# Editing a minibinder against a bacterial DUF2190 family protein

The target was a bacterial protein of the DUF2190 family, and the sequence used may be just one domain of it. Its site was a surface of strands and adjoining loops, mixing hydrophobic, polar and charged side chains.

Target sequence: MGRQIGEQLAGRSILRLPVAKGTKLVDGDIVALNAEGYAVQASKAADLVAAGAAQEHADNTAGENGDCYVRVQRGVFVLKNEGDIKETDLLKPCYFAGPDSVTLTADGSSVAGKVFAVEGDVVAVDMF

Starting binder, 81 residues: SEREYFLERIEELKKRADSMSPEELRRELEEFMEEFKKRMPLSEEDRRVLERLLEELKEVSESQVKQMFLAFYLFIKRVFR

Structure prediction before any mutation:
Amino acid sequence: MGRQIGEQLAGRSILRLPVAKGTKLVDGDIVALNAEGYAVQASKAADLVAAGAAQEHADNTAGENGDCYVRVQRGVFVLKNEGDIKETDLLKPCYFAGPDSVTLTADGSSVAGKVFAVEGDVVAVDMF
Amino acid sequence: SEREYFLERIEELKKRADSMSPEELRRELEEFMEEFKKRMPLSEEDRRVLERLLEELKEVSESQVKQMFLAFYLFIKRVFR
Repeated sequence: MGRQIGEQLAGRSILRLPVAKGTKLVDGDIVALNAEGYAVQASKAADLVAAGAAQEHADNTAGENGDCYVRVQRGVFVLKNEGDIKETDLLKPCYFAGPDSVTLTADGSSVAGKVFAVEGDVVAVDMF
Repeated sequence: SEREYFLERIEELKKRADSMSPEELRRELEEFMEEFKKRMPLSEEDRRVLERLLEELKEVSESQVKQMFLAFYLFIKRVFR
């Protein structure tokens, strides 16, 4: 039930996710799941599911899908504001514009999370 | 006032944050958030948000503690607006 997942996210929000083949993740990278369900670095790309921030290094550059795992913290993260997100956009979905930036423009991208707080060049994004 | 007290403390912490070790910052921020939760009259929604941020802070890697500080700083600005 989504309640168990939601309650874990409210109280405990670290996931252990399988890493995509050919992928290297470093501590602090914003992580998303690709269409096959494997962790990759977030980017401006369609069909990603935002996961959170990597809590460790994970190097699967020589492996197959799922040959290693990465711990990913779900939560609220501060990303760069492309300049179009305003305080009046609170709770609206925002979309990846790069590996550490977000925008309100959905085209060619995926939901990063909900706008949690905005202050100038930065936005706190809720990825719960 | 409680409001002025916490605003002064968060701004003072912000000035020191870049010179602190991540574990020093985590410790001070954790103490701040617990004290803030205890003493401030928060809405139910804001209390839940603070509890989620505190849980996140306890588990993030040391390299991400400064990001957690910034997230909480933005939360404080929202609460006191």

All structures and binding outcomes described here were computed, not measured. The binder met the target through helices 3 and 4 and nearby loop residues. Every edit was made to the binder and compared with the baseline, the best design up to that point.

## Trial 1: Arg78→Phe

Arg78, in helix 4, hydrogen bonded to the backbone of target Phe116. With phenylalanine there, predicted affinity fell. The variant could not be placed reliably on the target, possibly because the ring had no donor for that bond.

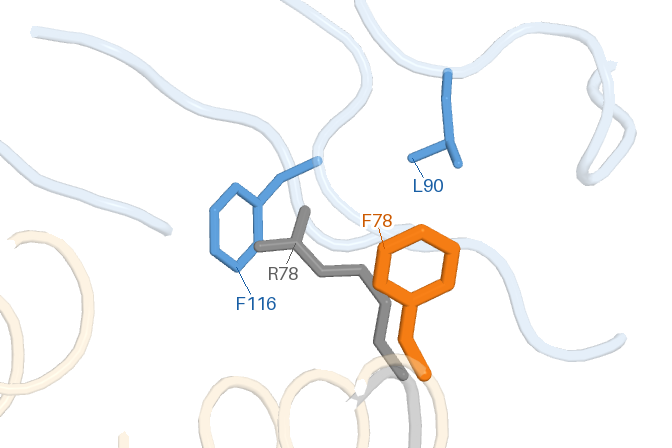
Arg78→Phe near target Leu90 and Phe116, with the old side chain gray, the new one orange and target residues blue. Each close-up shows one of several predicted models, with close polar atoms joined by dashes; the text goes by what most predictions agree on, which may be fewer bonds.

## Trial 2: Gln67→His

Gln67, also in helix 4, rested against target Val78. Histidine was computed to be unfavorable. Its binding mode was uncertain, though a rigid ring may have fitted this strand less well than a flexible amide.

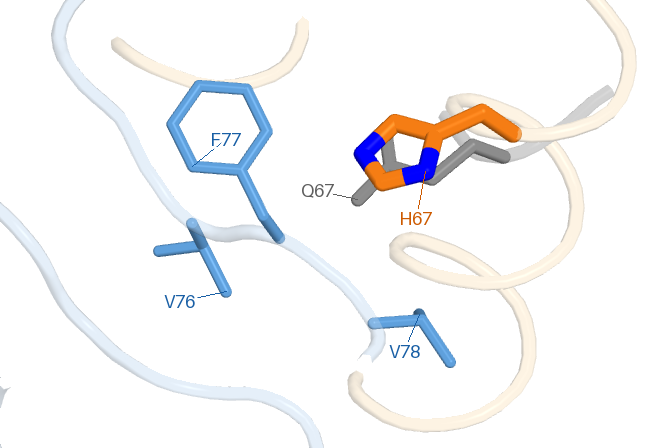
Gln67→His beside target Val76, Phe77 and Val78.

## Trial 3: Leu53→Val

Leu53, in helix 3, made a hydrophobic contact with target Val76. The valine variant was predicted to bind more weakly. No dependable complex emerged, but a shorter side chain branched near the backbone may have filled the space poorly.

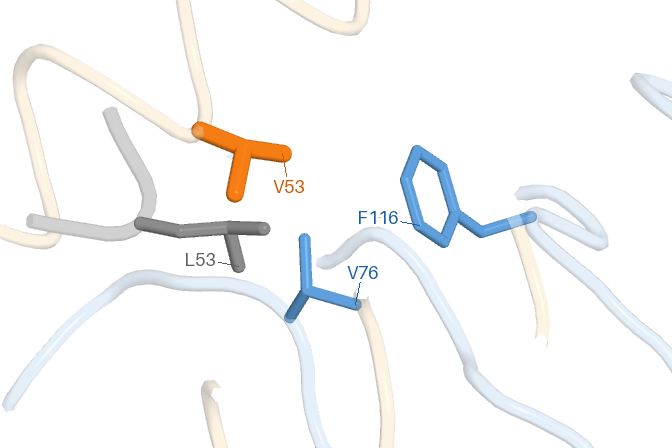
Leu53→Val with target Val76 and Phe116.

## Trial 4: Gln67→Phe

Phenylalanine replaced the glutamine that lay against target Val78. Predicted affinity was lower. The placement was again uncertain, and together with histidine this suggested that rings suited the position poorly, even next to a hydrophobic partner.

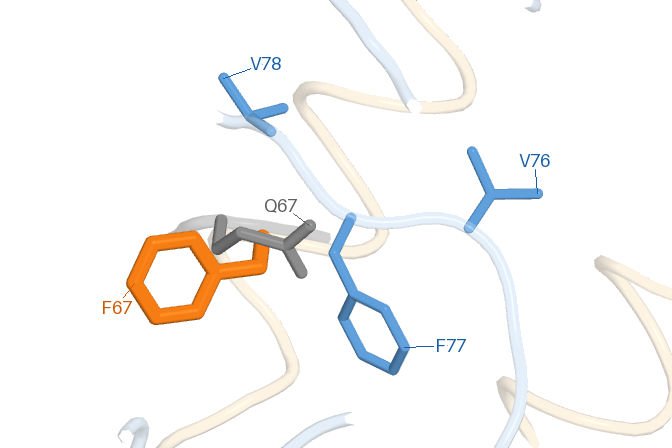
Gln67→Phe beside target Val76, Phe77 and Val78.

## Trial 5: Gln64→Met and Gln67→Asn

Gln64, in helix 4, touched target Gly28 and hydrogen bonded to target Asp27, Gln55 and the backbone of Ala54. Gln67 touched target Val78. With methionine and asparagine in their places, predicted affinity rose sharply, and this design became the baseline.

Met64 gave up those hydrogen bonds and nestled against target Gly28, Ala53 and Phe77. Asn67 touched target Phe77 and Val78 and hydrogen bonded to the Val78 backbone. The gain came despite binder Leu70 losing target Val78 and binder Arg81 losing its salt bridge to target Glu87. Methionine plausibly suited the nonpolar patch while the shorter amide met the strand's backbone, but neither edit was tested alone.

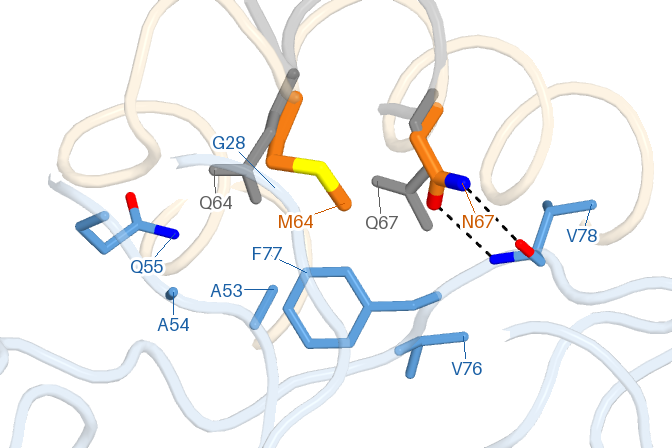
Gln64→Met and Gln67→Asn among target Gly28, Ala53, Phe77 and Val78.

## Trial 6: Ala71→Leu and Arg78→Tyr

Ala71, in helix 4, only grazed target Val76, Val78, Phe116 and Ala124. Arg78 now touched target Leu90 alongside its bond to the Phe116 backbone. The pair of edits was computed to be strongly unfavorable. The complex was too uncertain to read, and crowding by leucine, loss of the arginine or both could have been responsible.

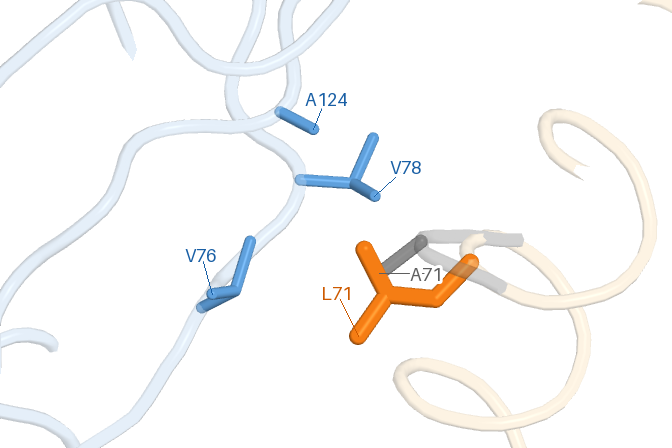
Ala71→Leu facing target Val76, Val78 and Ala124.

## Trial 7: Glu56→Tyr

Glu56, in helix 3, lay against target Gly75 and hydrogen bonded to the backbone of target Val76. Tyrosine was predicted to bind much more weakly. It spread across target Gln73, Arg74 and Gly75 without the backbone bond, so a bulky ring may have been an awkward fit there.

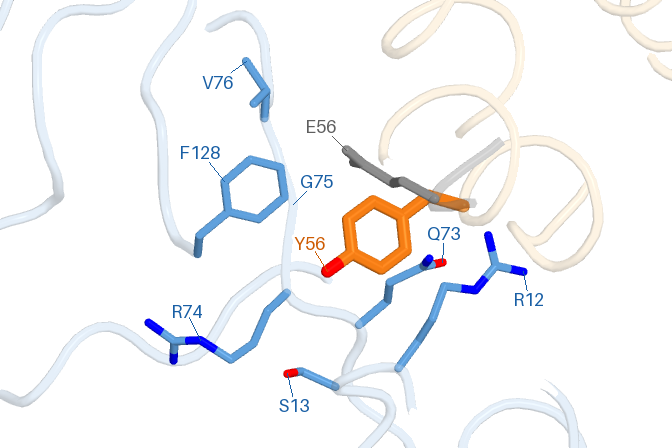
Glu56→Tyr near target Gln73, Arg74, Gly75 and Val76.

## Trial 8: Val49→Ile

Val49, in helix 3, leaned on target Phe116. Isoleucine left predicted affinity essentially unchanged, and the baseline stood. It kept the same contact, while binder Arg78 lost touch with target Leu90. Either branched hydrophobe appeared adequate.

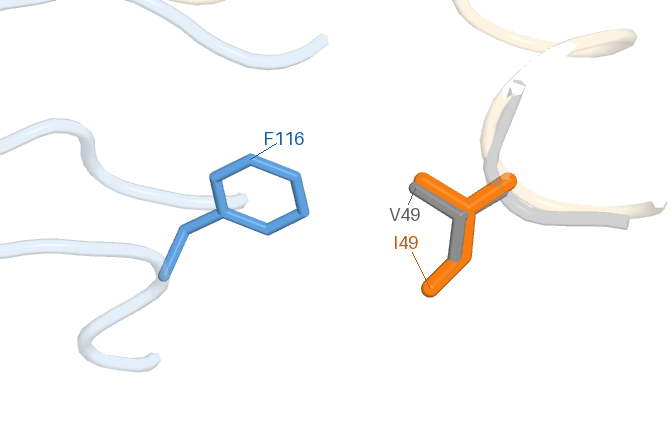
Val49→Ile against target Phe116.

## Trial 9: Arg52→Pro

Arg52, in helix 3, formed a salt bridge with target Asp126 and touched target Phe128. With proline, predicted affinity held about level, so the edit was not kept.

Pro52 retained only the Phe128 contact, while binder Glu56 gained contacts with target Val76 and Phe77, and binder Leu70 regained target Val78. These may have offset the lost salt bridge, although proline usually strains a helix.

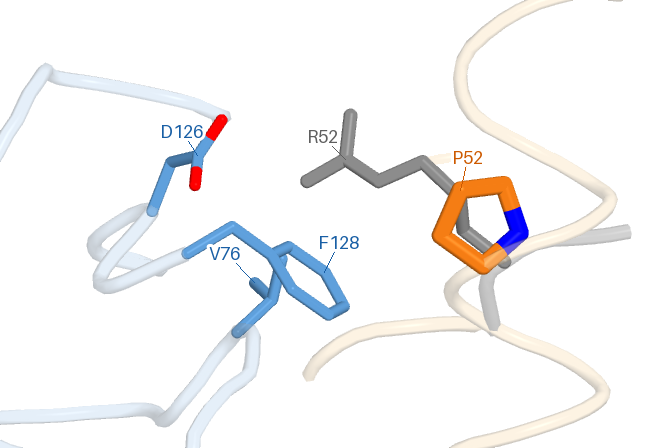
Arg52→Pro near target Asp126 and Phe128.

## Trial 10: Glu56→Leu and Asn67→Phe

Glu56 and Asn67 hydrogen bonded to the target backbone at Val76 and Val78, respectively. Replacing them with leucine and phenylalanine made predicted affinity fall steeply. No trustworthy arrangement was found. Neither new side chain could make those bonds, and phenylalanine at 67 had already fared poorly, so leucine's share was unclear.

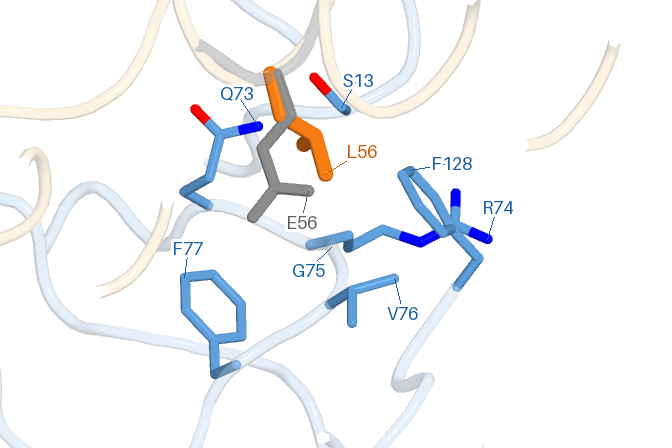
Glu56→Leu near target Gln73, Gly75 and Val76, with the variant laid onto the earlier design's pose.

## Trial 11: Glu56→Ile and Glu59→Trp

Glu56 held the backbone of target Val76, while Glu59, in helix 3, merely brushed target Gly11, Ser13, Ile14, Gln55 and Gln73. The double variant was predicted to bind about as tightly as the baseline and was not adopted.

Ile56 touched target Gln73 and Phe128, and Trp59 reached target Arg12. The backbone bond at 56 was therefore dispensable in this combination, perhaps because the new packing compensated.

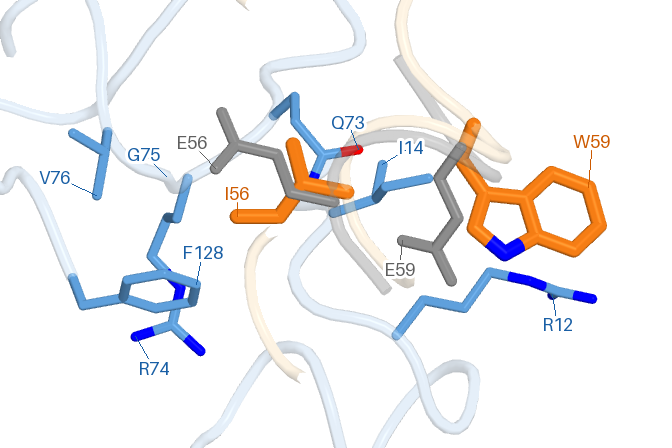
Glu56→Ile and Glu59→Trp with target Arg12, Gln73 and Phe128.

## Trial 12: Leu53→Ile and Tyr73→Phe

Leu53 sat against target Val76, and Tyr73, in helix 4, only skimmed target Glu119. Predicted affinity was lower after these edits.

Ile53 contacted target Phe116 instead of Val76, and Phe73 remained peripheral. Binder Met68 gained target Phe77, and binder Arg81 regained its salt bridge to target Glu87. The valine result made position 53 the likelier cause, though this pair could not establish it.

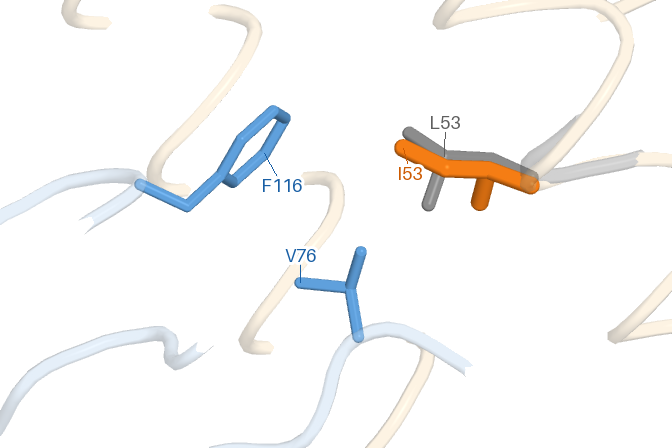
Leu53→Ile with target Val76 and Phe116.

## Trial 13: Arg78→Met

Methionine replaced the arginine that touched target Leu90 and bonded to the Phe116 backbone. The edit was computed to be unfavorable. Met78 kept Leu90 and added target Ala117, and the salt bridge from binder Arg81 to target Glu87 returned. The backbone bond was gone, however, suggesting that a long nonpolar chain did only part of arginine's job.

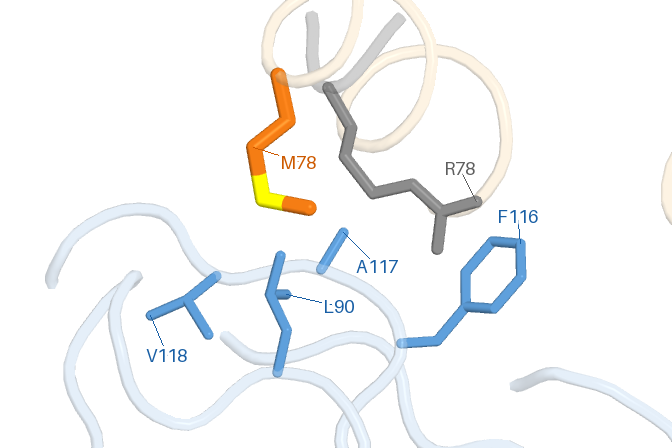
Arg78→Met among target Leu90, Phe116 and Ala117.

## Trial 14: Leu53→Tyr

Tyrosine took over from the leucine resting on target Val76. Predicted affinity fell a long way. Tyr53 still touched Val76, and binder Met68 gained target Phe77, but binder Glu56 lost its bond to the Val76 backbone. The larger ring may have disturbed how helix 3 was seated, consistent with a spot sensitive to both size and shape.

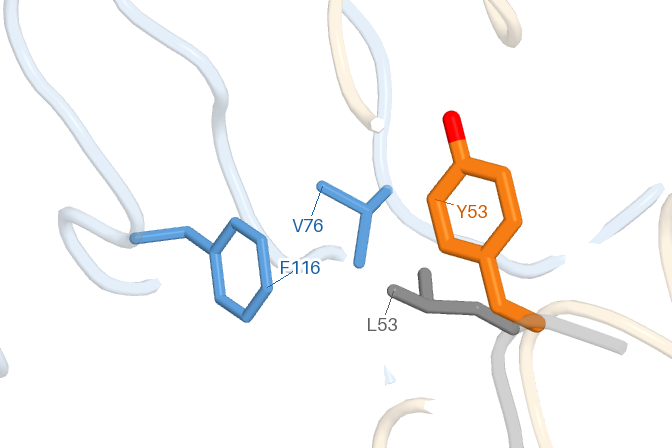
Leu53→Tyr with target Val76 and Phe116.

## Trial 15: Val60→Glu and Arg78→His

Val60, in the loop between helices 3 and 4, lightly touched target Gln55, Gln73 and Phe77. Arg78 contacted target Leu90 and the Phe116 backbone. The variant was predicted to bind far more weakly. Its position on the target was unresolved. Histidine lacked arginine's reach, and a charge near target Phe77 may have been costly, but the effects could not be separated.

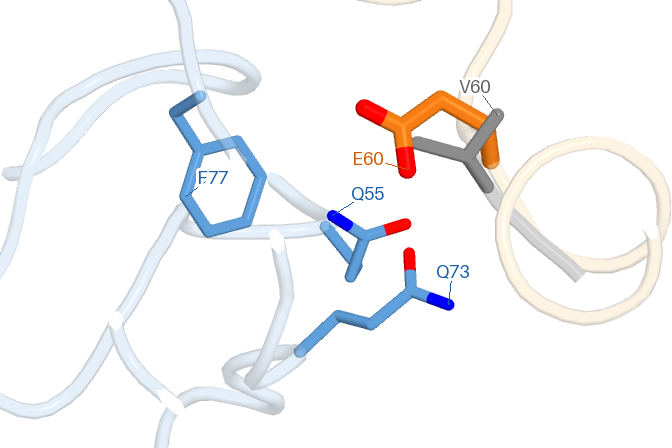
Val60→Glu near target Gln55, Gln73 and Phe77.

## Trial 16: Glu56→Gln

Glutamine replaced the glutamate that touched target Gly75 and bonded to the Val76 backbone. Predicted affinity was higher, making this the new baseline.

Gln56 kept both contacts and added a hydrogen bond involving the backbone with target Gln73. Binder Arg81 also recovered its salt bridge to target Glu87. A neutral amide of similar shape can both donate and accept hydrogen bonds, and was probably cheaper to bury than a carboxylate.

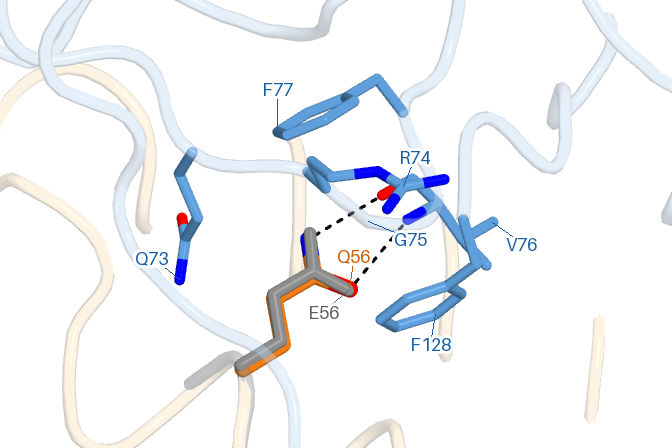
Glu56→Gln beside target Gln73, Gly75 and Val76.

## Trial 17: Glu59→Gln

In the new baseline, Glu59 lay against target Ile14. Glutamine made little difference to predicted affinity and was not carried forward.

Gln59 kept that contact and hydrogen bonded to target Ser13 and Gln73, while binder Met64 picked up target Ala53. Meanwhile, binder Gln56 lost its bond to target Gln73 and binder Ala71 lost contact with target Val76. The gains and losses may have cancelled.

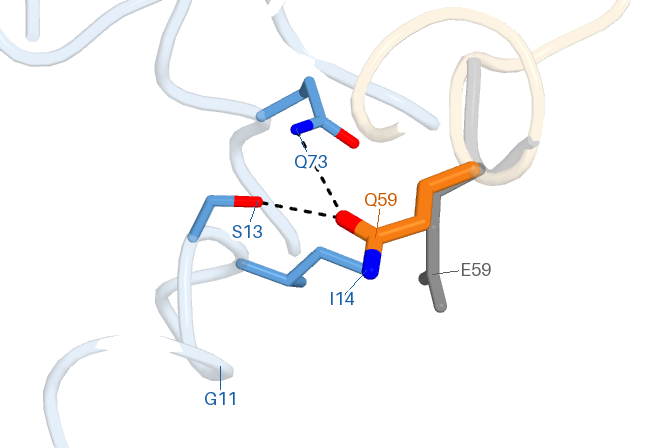
Glu59→Gln with target Ser13, Ile14 and Gln73.

## Trial 18: Tyr73→Arg

Binder Tyr73 made only glancing contact with target Glu119. Arginine was computed to be favorable and entered the baseline.

Arg73 formed a salt bridge with Glu119, as did binder Lys77 a helical turn away. Binder Arg78 gained packing against target Phe116, though binder Ala71 lost target Val76. A long, positive side chain likely complemented the acid better than an aromatic ring had.

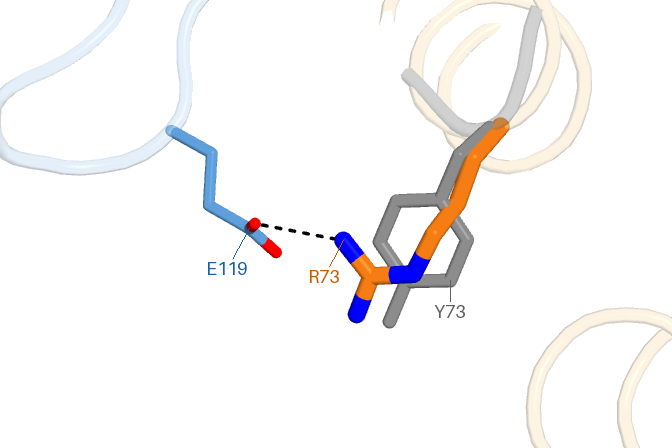
Tyr73→Arg next to target Glu119.

## The resulting design

The best design overall carried Glu56→Gln, Gln64→Met, Gln67→Asn and Tyr73→Arg. It was predicted to bind much more tightly than the start, with a confidently modelled interface.

Final sequence: SEREYFLERIEELKKRADSMSPEELRRELEEFMEEFKKRMPLSEEDRRVLERLLEQLKEVSESMVKNMFLAFRLFIKRVFR

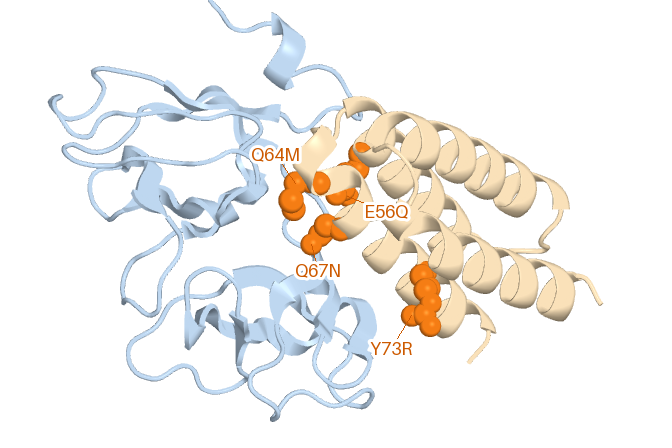
The whole final complex, with the target pale blue, the binder pale orange and side chains that differ from the start as orange spheres.

## What this target wants from a binder

The predictions favored amides along the target's Gln73 to Val78 stretch, with binder Gln56 and Asn67 bonding to its backbone. Hydrophobic packing flanked them: binder Leu53 on target Val76, and binder Met64, tested only together with Asn67, on target Gly28 and Phe77.

Around target Phe116, the models favored keeping binder Arg78 for its reach and backbone bond, and accepted valine or isoleucine at binder position 49. Positive charge from binder Arg73 and Lys77 suited target Glu119. Binder Phe75 against target Phe116, Leu74 against target Glu119, and Ser61 and Ser63 bonding to target Asp27 were present at both start and finish but were never edited. Binder positions 52 and 59 appeared more tolerant.

The predictions argued against rings at binder positions 53, 56, 67 and 78, against shortening Leu53, and against trading Arg78 for a nonpolar chain. Leucine at binder position 71 and glutamate at 60 remained suspect, but each was tried only alongside the loss of Arg78.